The nanobody studied here covers a surface of a META domain-containing protein from Kribbella that is built mostly from strands and their connecting loops. Arginine, lysine and glutamate side chains lie there among small hydrophobic patches. All structures and all changes in binding described below come from computational prediction, and none has been measured experimentally.

Target sequence: MTLVYGPLIGGEGSPLGKTYLSVAVTEDDVERELVPGTRIRVEIRKDGVLIARAGCNELSGGIMLDDGVLRFERAIQTQMGCGPEFEAQDDWLMRLLLDEPEWSVEGDTLTLIDGGTTIVLLDRRFAEPDLPLDGTTWTIESVVRGGLFQHYFGVGPATLTLDGTEASGSTGSSPFIATVTRDNDTLTFTDLTVAPGHPTALEEAVLESLRTPLTYTIESNHLKLRGPTRTAGLNLKAPRPEGTPYPSF

Starting nanobody: QVQLVESGGGMVQPGGSLRLSCAASGFFVDYNDVSWVRRAPGKGPEWVSTIWAEDGEKSYAESVEGRFTISRDNAKNTLYLQMNSLKPEDTALYYCAKDNDDFYDPGLEYWGQGTQVTVSS

Predicted starting complex, target first:
Amino acid sequence: MTLVYGPLIGGEGSPLGKTYLSVAVTEDDVERELVPGTRIRVEIRKDGVLIARAGCNELSGGIMLDDGVLRFERAIQTQMGCGPEFEAQDDWLMRLLLDEPEWSVEGDTLTLIDGGTTIVLLDRRFAEPDLPLDGTTWTIESVVRGGLFQHYFGVGPATLTLDGTEASGSTGSSPFIATVTRDNDTLTFTDLTVAPGHPTALEEAVLESLRTPLTYTIESNHLKLRGPTRTAGLNLKAPRPEGTPYPSF
Amino acid sequence: QVQLVESGGGMVQPGGSLRLSCAASGFFVDYNDVSWVRRAPGKGPEWVSTIWAEDGEKSYAESVEGRFTISRDNAKNTLYLQMNSLKPEDTALYYCAKDNDDFYDPGLEYWGQGTQVTVSS
Repeated sequence: MTLVYGPLIGGEGSPLGKTYLSVAVTEDDVERELVPGTRIRVEIRKDGVLIARAGCNELSGGIMLDDGVLRFERAIQTQMGCGPEFEAQDDWLMRLLLDEPEWSVEGDTLTLIDGGTTIVLLDRRFAEPDLPLDGTTWTIESVVRGGLFQHYFGVGPATLTLDGTEASGSTGSSPFIATVTRDNDTLTFTDLTVAPGHPTALEEAVLESLRTPLTYTIESNHLKLRGPTRTAGLNLKAPRPEGTPYPSF
Repeated sequence: QVQLVESGGGMVQPGGSLRLSCAASGFFVDYNDVSWVRRAPGKGPEWVSTIWAEDGEKSYAESVEGRFTISRDNAKNTLYLQMNSLKPEDTALYYCAKDNDDFYDPGLEYWGQGTQVTVSS
């Protein structure tokens, strides 16, 4: 029922399948400052679901993009308590989206206009580029086993670094090396060699994940590795470069 | 507030069938990855099945594949698990869960109270 693709006019690109981060907000031609430490994030899925954050809660709903107007329907917001200024900003964004703002895409920029309010957003890939897969030391934050997330907590940091065909890291207590090959987004680890030791069950889960082919996805400084059923894998993170003005979520 | 309420459990003979339901509020089942998880007596949680928001694909644990079917009714905001050819080892407390596999939000996974399934002669 939901039409998420409308006719493109003026050579505009589609916002579908993209994530945008705010770079400017104005009201009546005057800059509106967002709550310090916050940035508007708008993800538009290919299936026509819009997911947004303005500081605290997640807003989501179905969209239709016809006639240059974004219609936001079947919308819902989570109800975490983060303080009144954050909640007011969440409510403000929800009201804007429900008020059928005009939308346009020009290059990598999405613009939303609702009356005198303009939100200019930049494609996340340019606003906050992905860290390179190779050469980054990724720290394992959690293990996905049987579709369940288990936060990694161990003796030391569990890490993974790729450099060409070479993979190295630690389970926390046991260093390891492997040969890695890449076929598109799929990584295959072979010849996995682990230093002798007594790994915990969680450390063994890290190693077991590496013994299956893993498809990777990167968003900024976050890396996800997932096996063929997407129910096994690793969630990893790396430090942002110094001077990044945008707070981590 | 996110809430999940499971129902439809009960006692059934081996080879029998049950359909579990999970009524969701505070989020929409078609906007999120949603799963069934079970906990047998004296054991930790075991993943059963997931329906993925990104593409609507379905995944199953090896022990239930071919016997269980996950589905959802978006209008009722309800997740289902059709369980056929039930075995005594399927005896467990069954929960539905909202997956919070967000790159930026490490928030808590949400589960319901569970519904008991008992398979015995």

Residues are numbered sequentially along each chain, not by an antibody scheme. At the start, the binder's CDR1 lies against target Val49, Arg74 and Ile76, its CDR2 meets target Arg230, and its CDR3 reaches the target strands around Glu219 and Lys224. Framework side chains cover target Leu148. Each mutant is made from, and compared with, the best design so far, called the current lead.

## Mutant 1: Tyr104Gln/Asp105Gln

In CDR3, Tyr104 rests against target Arg41, Glu219, His222 and Phe249 and hydrogen-bonds to Glu128 and Glu219, while binder Asp105 only grazes target Arg53. With glutamine at both positions, predicted affinity is about the same, and the starting design remains the current lead. Gln104 keeps little contact, but Gln105 gains a hydrogen bond to target Arg53, which may offset the loss of the ring.

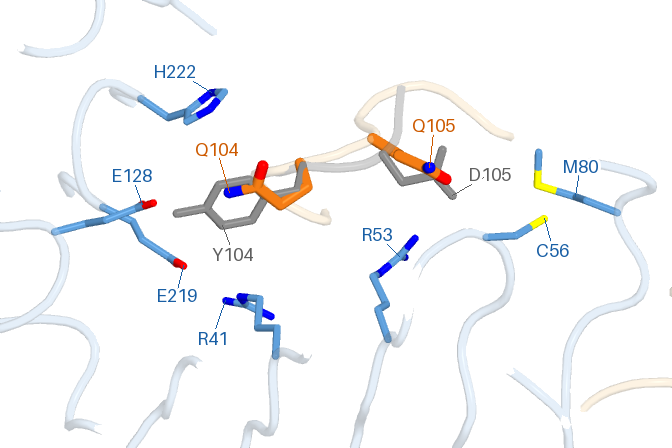
Tyr104Gln/Asp105Gln near target Arg53, Glu128, Glu219 and His222, with old side chains in gray, new ones in orange and target residues in blue. Dashes in these pictures mark polar contacts in a single prediction; the text goes by what most predictions agree on, which may be fewer bonds.

## Mutant 2: Tyr31Phe

Tyr31 of CDR1 lies against target Val49, Ser60, Gly61 and Arg74. It hydrogen-bonds to the backbone of target Gly62 and Arg74, and its own backbone bonds to target Arg45. Removing the hydroxyl leaves predicted binding essentially unchanged, and the edit is not kept. Phe31 retains the packing and the Arg45 bond, suggesting that the hydroxyl's bonds add little.

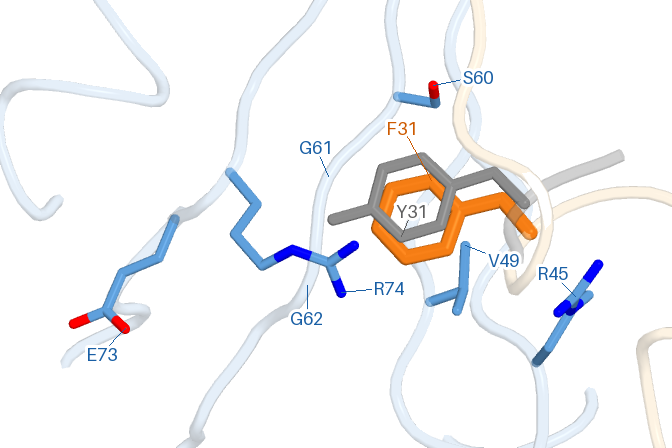
Tyr31Phe among target Arg45, Val49, Ser60, Gly61 and Arg74.

## Mutant 3: Gly26Ala

Gly26, at the start of CDR1, makes only glancing contact with target Ile76. Alanine here is predicted to improve binding, and this mutant becomes the current lead. Ala26 lightly brushes the target loop from Ile76 to Gln79, and the binder shifts. Framework Trp47 trades some packing partners and gains a backbone hydrogen bond with target Gly146. Alanine may help by restricting a flexible backbone, since its own contacts explain little.

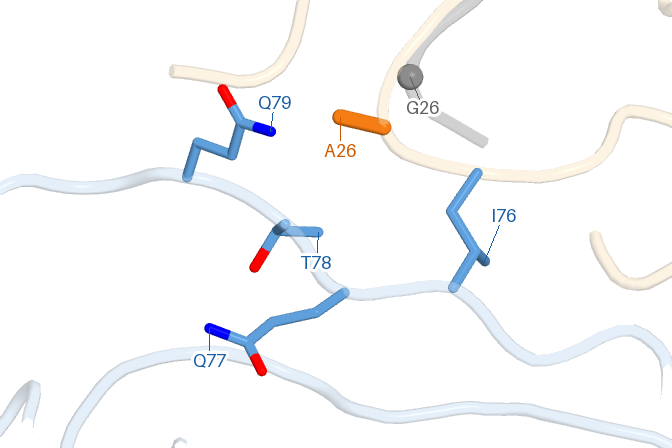
Gly26Ala beside target Ile76, Gln77, Thr78 and Gln79.

## Mutant 4: Phe28Tyr/Phe103Lys

Phe28 in CDR1 sits on target Arg74 and Ile76, and Phe103 in CDR3 fits against target Thr217, Ile218, Glu219, His222 and Lys224. The pair of edits is expected to reduce affinity and is dropped. Tyr28 keeps its packing and adds a bond to the backbone of target Arg74, whereas Lys103 scarcely reaches target His222, and the binder moves. The lost ring at 103 is the likelier cause, perhaps compounded by a positive charge near target Lys224.

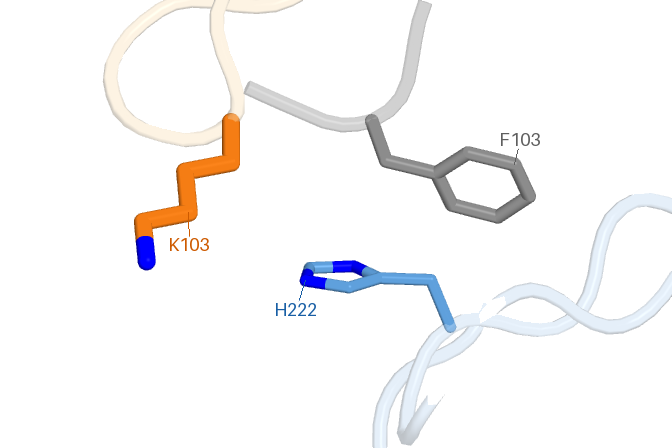
Phe103Lys near target His222, with the old binder laid onto the new pose.

## Mutant 5: Tyr31Ser/Glu54Asn

Tyr31 occupies the site between target Val49 and Arg74, while Glu54 in CDR2 has marginal contact with target Asp47. Predicted affinity falls sharply, so the current lead stands. Ser31 only skims target Arg45 and Val49, and Asn54 has no stable partner. The binder shifts, and its Asp30 loses a salt bridge to target Arg74. Serine is probably too small for the site, although the two edits are not separated.

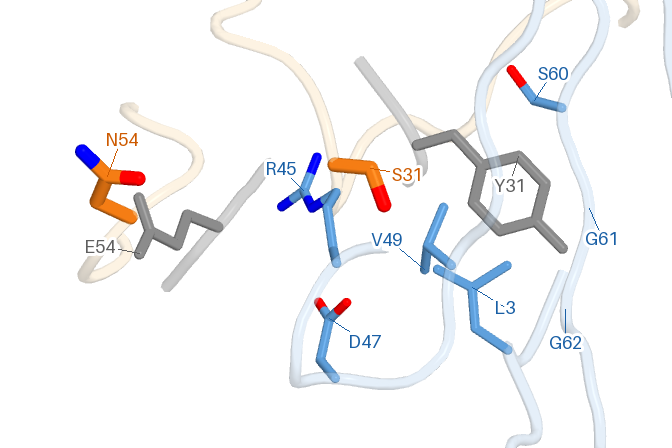
Tyr31Ser/Glu54Asn with target Arg45, Asp47, Val49, Ser60 and Gly61.

## Mutant 6: Asp99Glu/Asp101Asn

Both CDR3 aspartates form salt bridges, Asp99 with target Arg230 and Asp101 with target Lys224 and Arg226. Replacing them is expected to enhance affinity, and both edits join the current lead. Glu99 makes no lasting contact, while Asn101 lies against target Ile51 and Glu58 and hydrogen-bonds to the latter. Binder Asp102 no longer sits close to the like charge of that glutamate, and binder Pro106 now meets target Lys224. A less acidic loop plausibly settles more easily here, even at the cost of salt bridges.

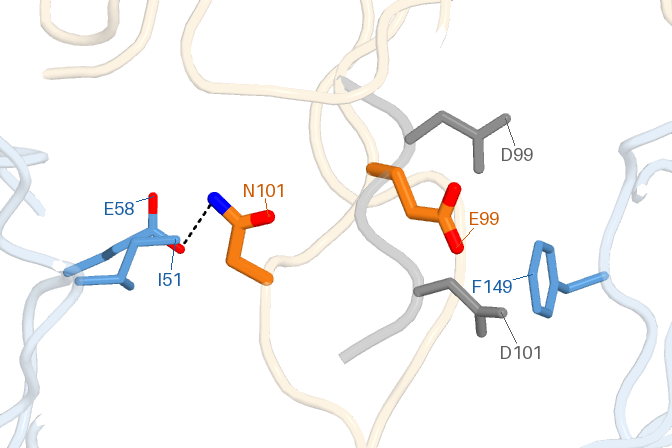
Asp99Glu/Asp101Asn near target Ile51, Glu58 and Phe149, with the old binder laid onto the new pose.

## Mutant 7: Lys98Phe/Tyr104Asn

In CDR3, Lys98 forms a salt bridge with target Glu58, and Tyr104 bonds to target Glu128 while covering Glu219, Ser220 and His222. The edits are predicted to impair binding severely and are discarded. Phe98 finds no steady partner, and Asn104 holds only target His222. Losing the charge pair and shrinking the contact at 104 probably both contribute.

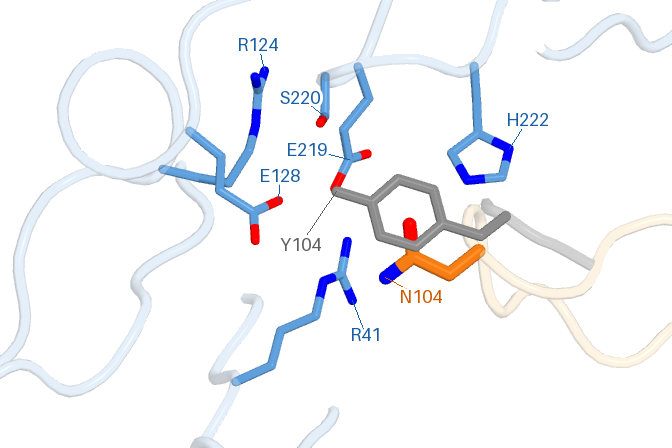
Tyr104Asn with target Glu128, Glu219, Ser220 and His222.

## Mutant 8: Ser59Gly/Leu108Phe

Ser59 in CDR2 hydrogen-bonds to the backbone of target Thr229, and Leu108 in CDR3 just reaches target Gly147, Leu148 and Phe149. Predicted affinity holds level, and neither edit is carried forward. Gly59 loses the bond, while Phe108 settles onto target Leu148 and Phe149. A loss and a gain may cancel, or both may be minor.

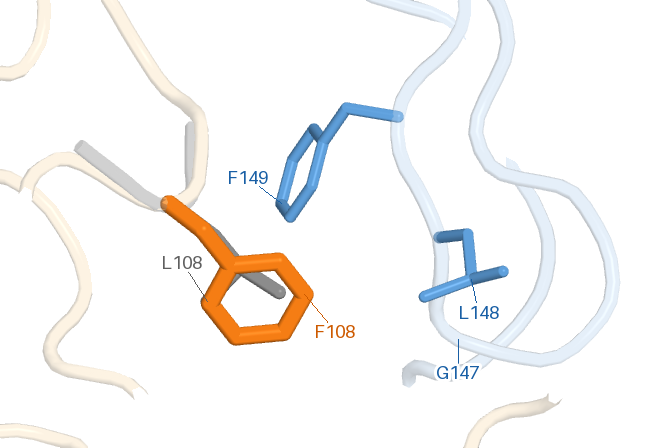
Leu108Phe beside target Gly147, Leu148 and Phe149.

## Mutant 9: Tyr31Phe

This edit recurs in a lead whose Tyr31 still bonds to the backbone of target Gly62 and Arg74. No appreciable change in binding is predicted, so tyrosine stays. Phe31 loses those bonds but contacts target Val49, Ser60, Gly61 and Arg74, again implying that bulk matters more than the hydroxyl.

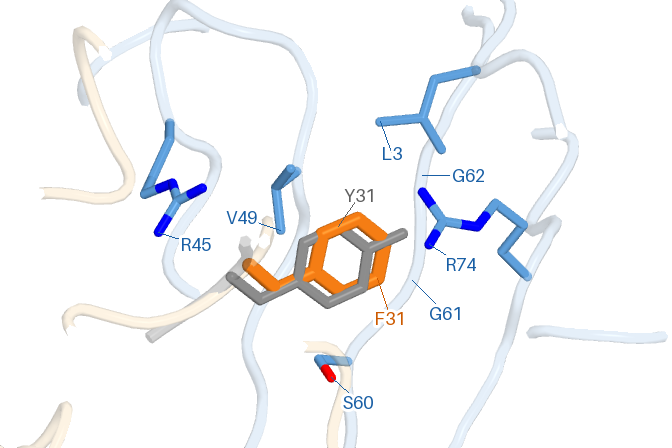
Tyr31Phe with target Arg45, Val49, Gly61, Gly62 and Arg74.

## Mutant 10: Ala26Gly/Glu109Asp

Ala26 lightly touches target Ile76, Gln77 and Thr78, and Glu109 in CDR3 has no stable target contact. Expected affinity is much the same, and the current lead is retained. Gly26 grazes only target Ile76, and Asp109 also lacks a partner. Because alanine was favored over glycine in mutant 3, Asp109 may be compensating, or alanine may matter less in this background.

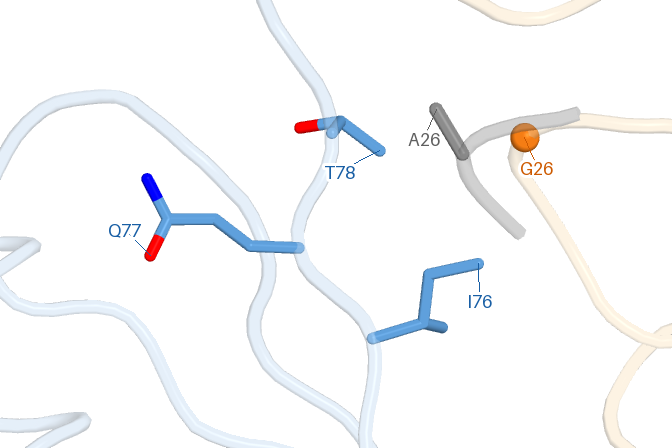
Ala26Gly alongside target Ile76, Gln77 and Thr78.

## Mutant 11: Tyr31Asn/Phe103Asn

Asparagine replaces two aromatic residues, Tyr31 on target Val49, Ser60 and Gly61, and Phe103 on the target patch between Thr217 and Lys224. Predicted affinity falls steeply, and the mutant is set aside. Asn31 contacts target Arg45 and Ile51, and Asn103 keeps only target His222. The binder repositions, and its Phe28 and Asp30 lose their hold on target Arg74. Small polar side chains apparently cannot supply the lost packing, though each edit's share is unknown.

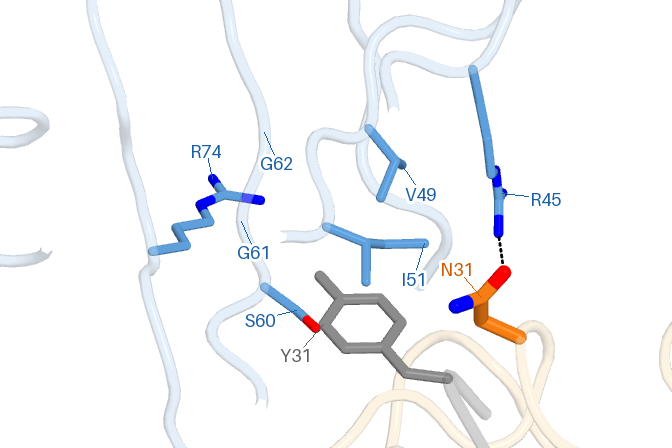
Tyr31Asn among target Arg45, Val49, Ile51 and Arg74.

## Mutant 12: Tyr31Ile/Leu108Tyr

Tyr31 again starts from its site on target Val49, Ser60 and Gly61, and Leu108 from the fringe of target Gly147 to Phe149. The pair is predicted to be roughly neutral for binding and is not adopted. Ile31 preserves the backbone bond to target Arg45 and contact with Val49 and Gly61. Binder Tyr108 covers target Leu148 and Phe149 and bonds to the Gly147 backbone. A sizeable aliphatic residue may therefore suffice at 31, unless Tyr108 masks a loss.

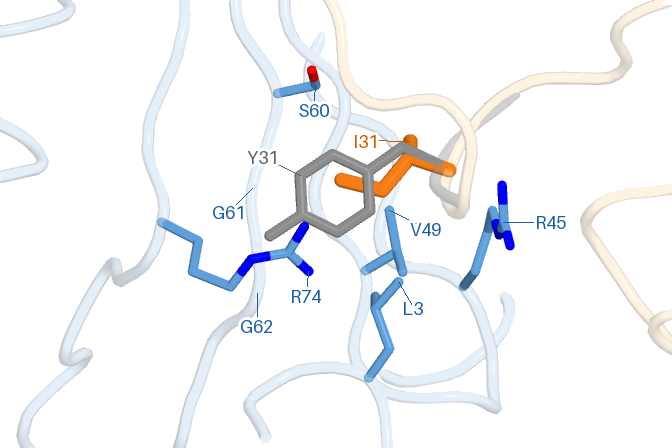
Tyr31Ile with target Arg45, Val49, Ser60 and Gly61.

## Mutant 13: Ala26Gly/Phe28Ile

In CDR1, Ala26 skims target Ile76 to Thr78, and Phe28 spans target Arg74 and Ile76. Together the edits are predicted to impair binding, leaving the current lead in place. Gly26 keeps similar faint contacts, but Ile28 reaches only target Ile76. A flat ring probably suits the arginine better than a branched chain does, and glycine's flexibility may add to the cost.

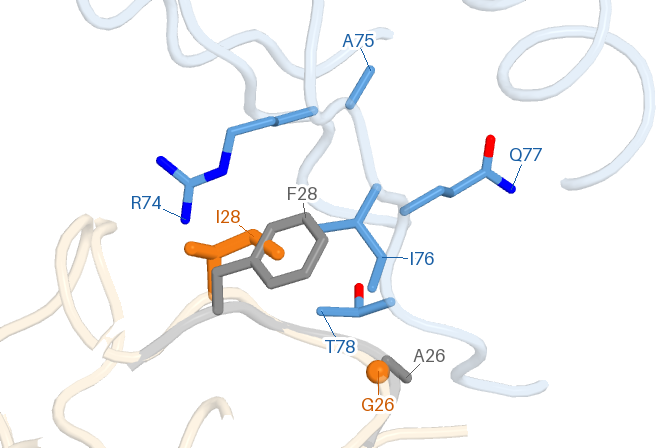
Ala26Gly/Phe28Ile along the target loop from Arg74 to Thr78.

## Mutant 14: Leu108Phe/Glu109Asp

Leu108 has slight contact with target Gly147 to Phe149, and its neighbor Glu109 has none that persists. Predicted affinity rises, and both edits enter the current lead. Phe108 merely brushes target Leu148 and Asp109 remains free, so their direct contacts do not explain the gain. Binder Tyr110 takes over from binder Val2 on target Thr78, which hints at a rearranged CDR3 base. Each edit appeared earlier in a neutral pair, and neither can be credited alone.

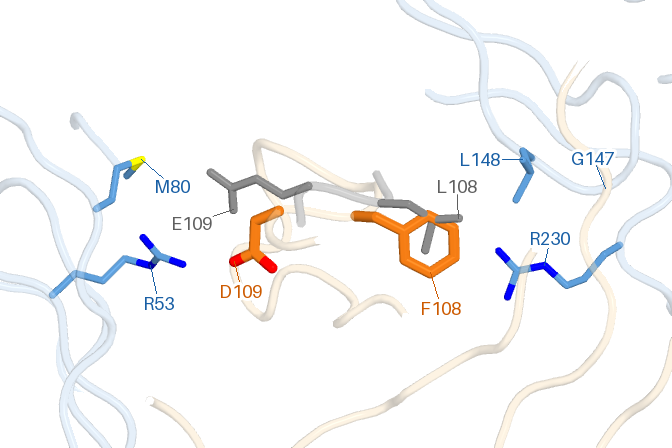
Leu108Phe/Glu109Asp with target Arg53, Met80, Gly147, Leu148 and Arg230.

## Mutant 15: Tyr104Asn/Asp109Ser

Tyr104 bonds to target Glu128 and lies on Glu219, Ser220 and His222, whereas binder Asp109 has no regular partner. This mutant is expected to reduce affinity and is not kept. As in mutant 7, Asn104 holds only target His222, and Ser109 adds no contact. The smaller footprint at 104 is the likely cause, this time without the new bond from position 105 seen in mutant 1.

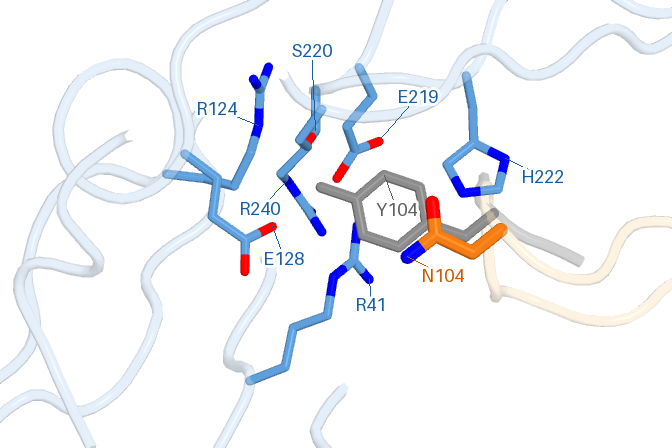
Tyr104Asn near target Glu128, Glu219, Ser220 and His222.

## Mutant 16: Tyr31Phe/Asn101Asp

Tyr31 hydrogen-bonds to target Gly62 and Arg74, and Asn101 engages target Ile51 and Glu58. A large fall in affinity is predicted, and the edits are rejected. Phe31 keeps much of its packing, but Asp101 returns to a salt bridge with target Lys224, and binder Asn100 loses a bond to target Arg53. Since Tyr31Phe alone was neutral twice, the restored negative charge near target Glu58 is the more probable cause.

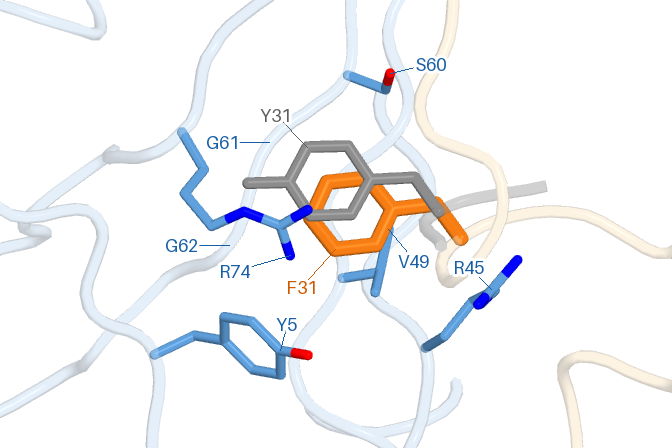
Tyr31Phe beside target Arg45, Val49, Gly61 and Arg74.

## Final design and target preferences

The best design overall is mutant 14, which carries Gly26Ala/Asp99Glu/Asp101Asn/Leu108Phe/Glu109Asp. It is predicted to bind far better than the starting nanobody, and its interface is modelled with confidence.

Final sequence: QVQLVESGGGMVQPGGSLRLSCAASAFFVDYNDVSWVRRAPGKGPEWVSTIWAEDGEKSYAESVEGRFTISRDNAKNTLYLQMNSLKPEDTALYYCAKENNDFYDPGFDYWGQGTQVTVSS

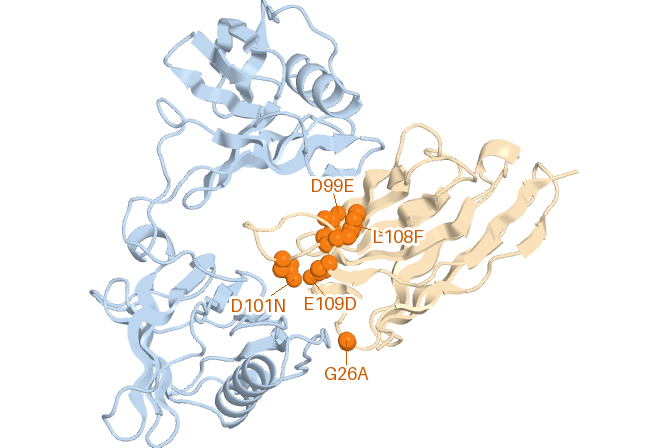
The whole final complex, with the target in pale blue, the binder in pale orange and side chains that differ from the start as orange spheres.

The predictions favor a binder anchored by large side chains in both CDR1 and CDR3. In CDR1, they favor an aromatic ring at 28 over target Arg74 and Ile76, and hydrophobic bulk at 31 against target Val49 and Gly61, where the hydroxyl is dispensable. Alanine is preferred to glycine at 26. In CDR3, they favor phenylalanine at 103 and tyrosine at 104 around target Glu219 and His222, with lysine at 98 and neutral asparagine at 101 facing target Glu58. Binder Phe108 and Asp109 are favored as a pair, while the unedited framework residues Val37, Pro45 and Trp47 cover target Leu148.

The choices to avoid, inferred mostly from paired edits, are small polar residues at 31, lysine or asparagine at 103, asparagine at 104 and aspartate at 101. Although this surface offers many basic side chains, the predictions favor keeping the packing intact and acidic residues away from target Glu58 over forming every available salt bridge.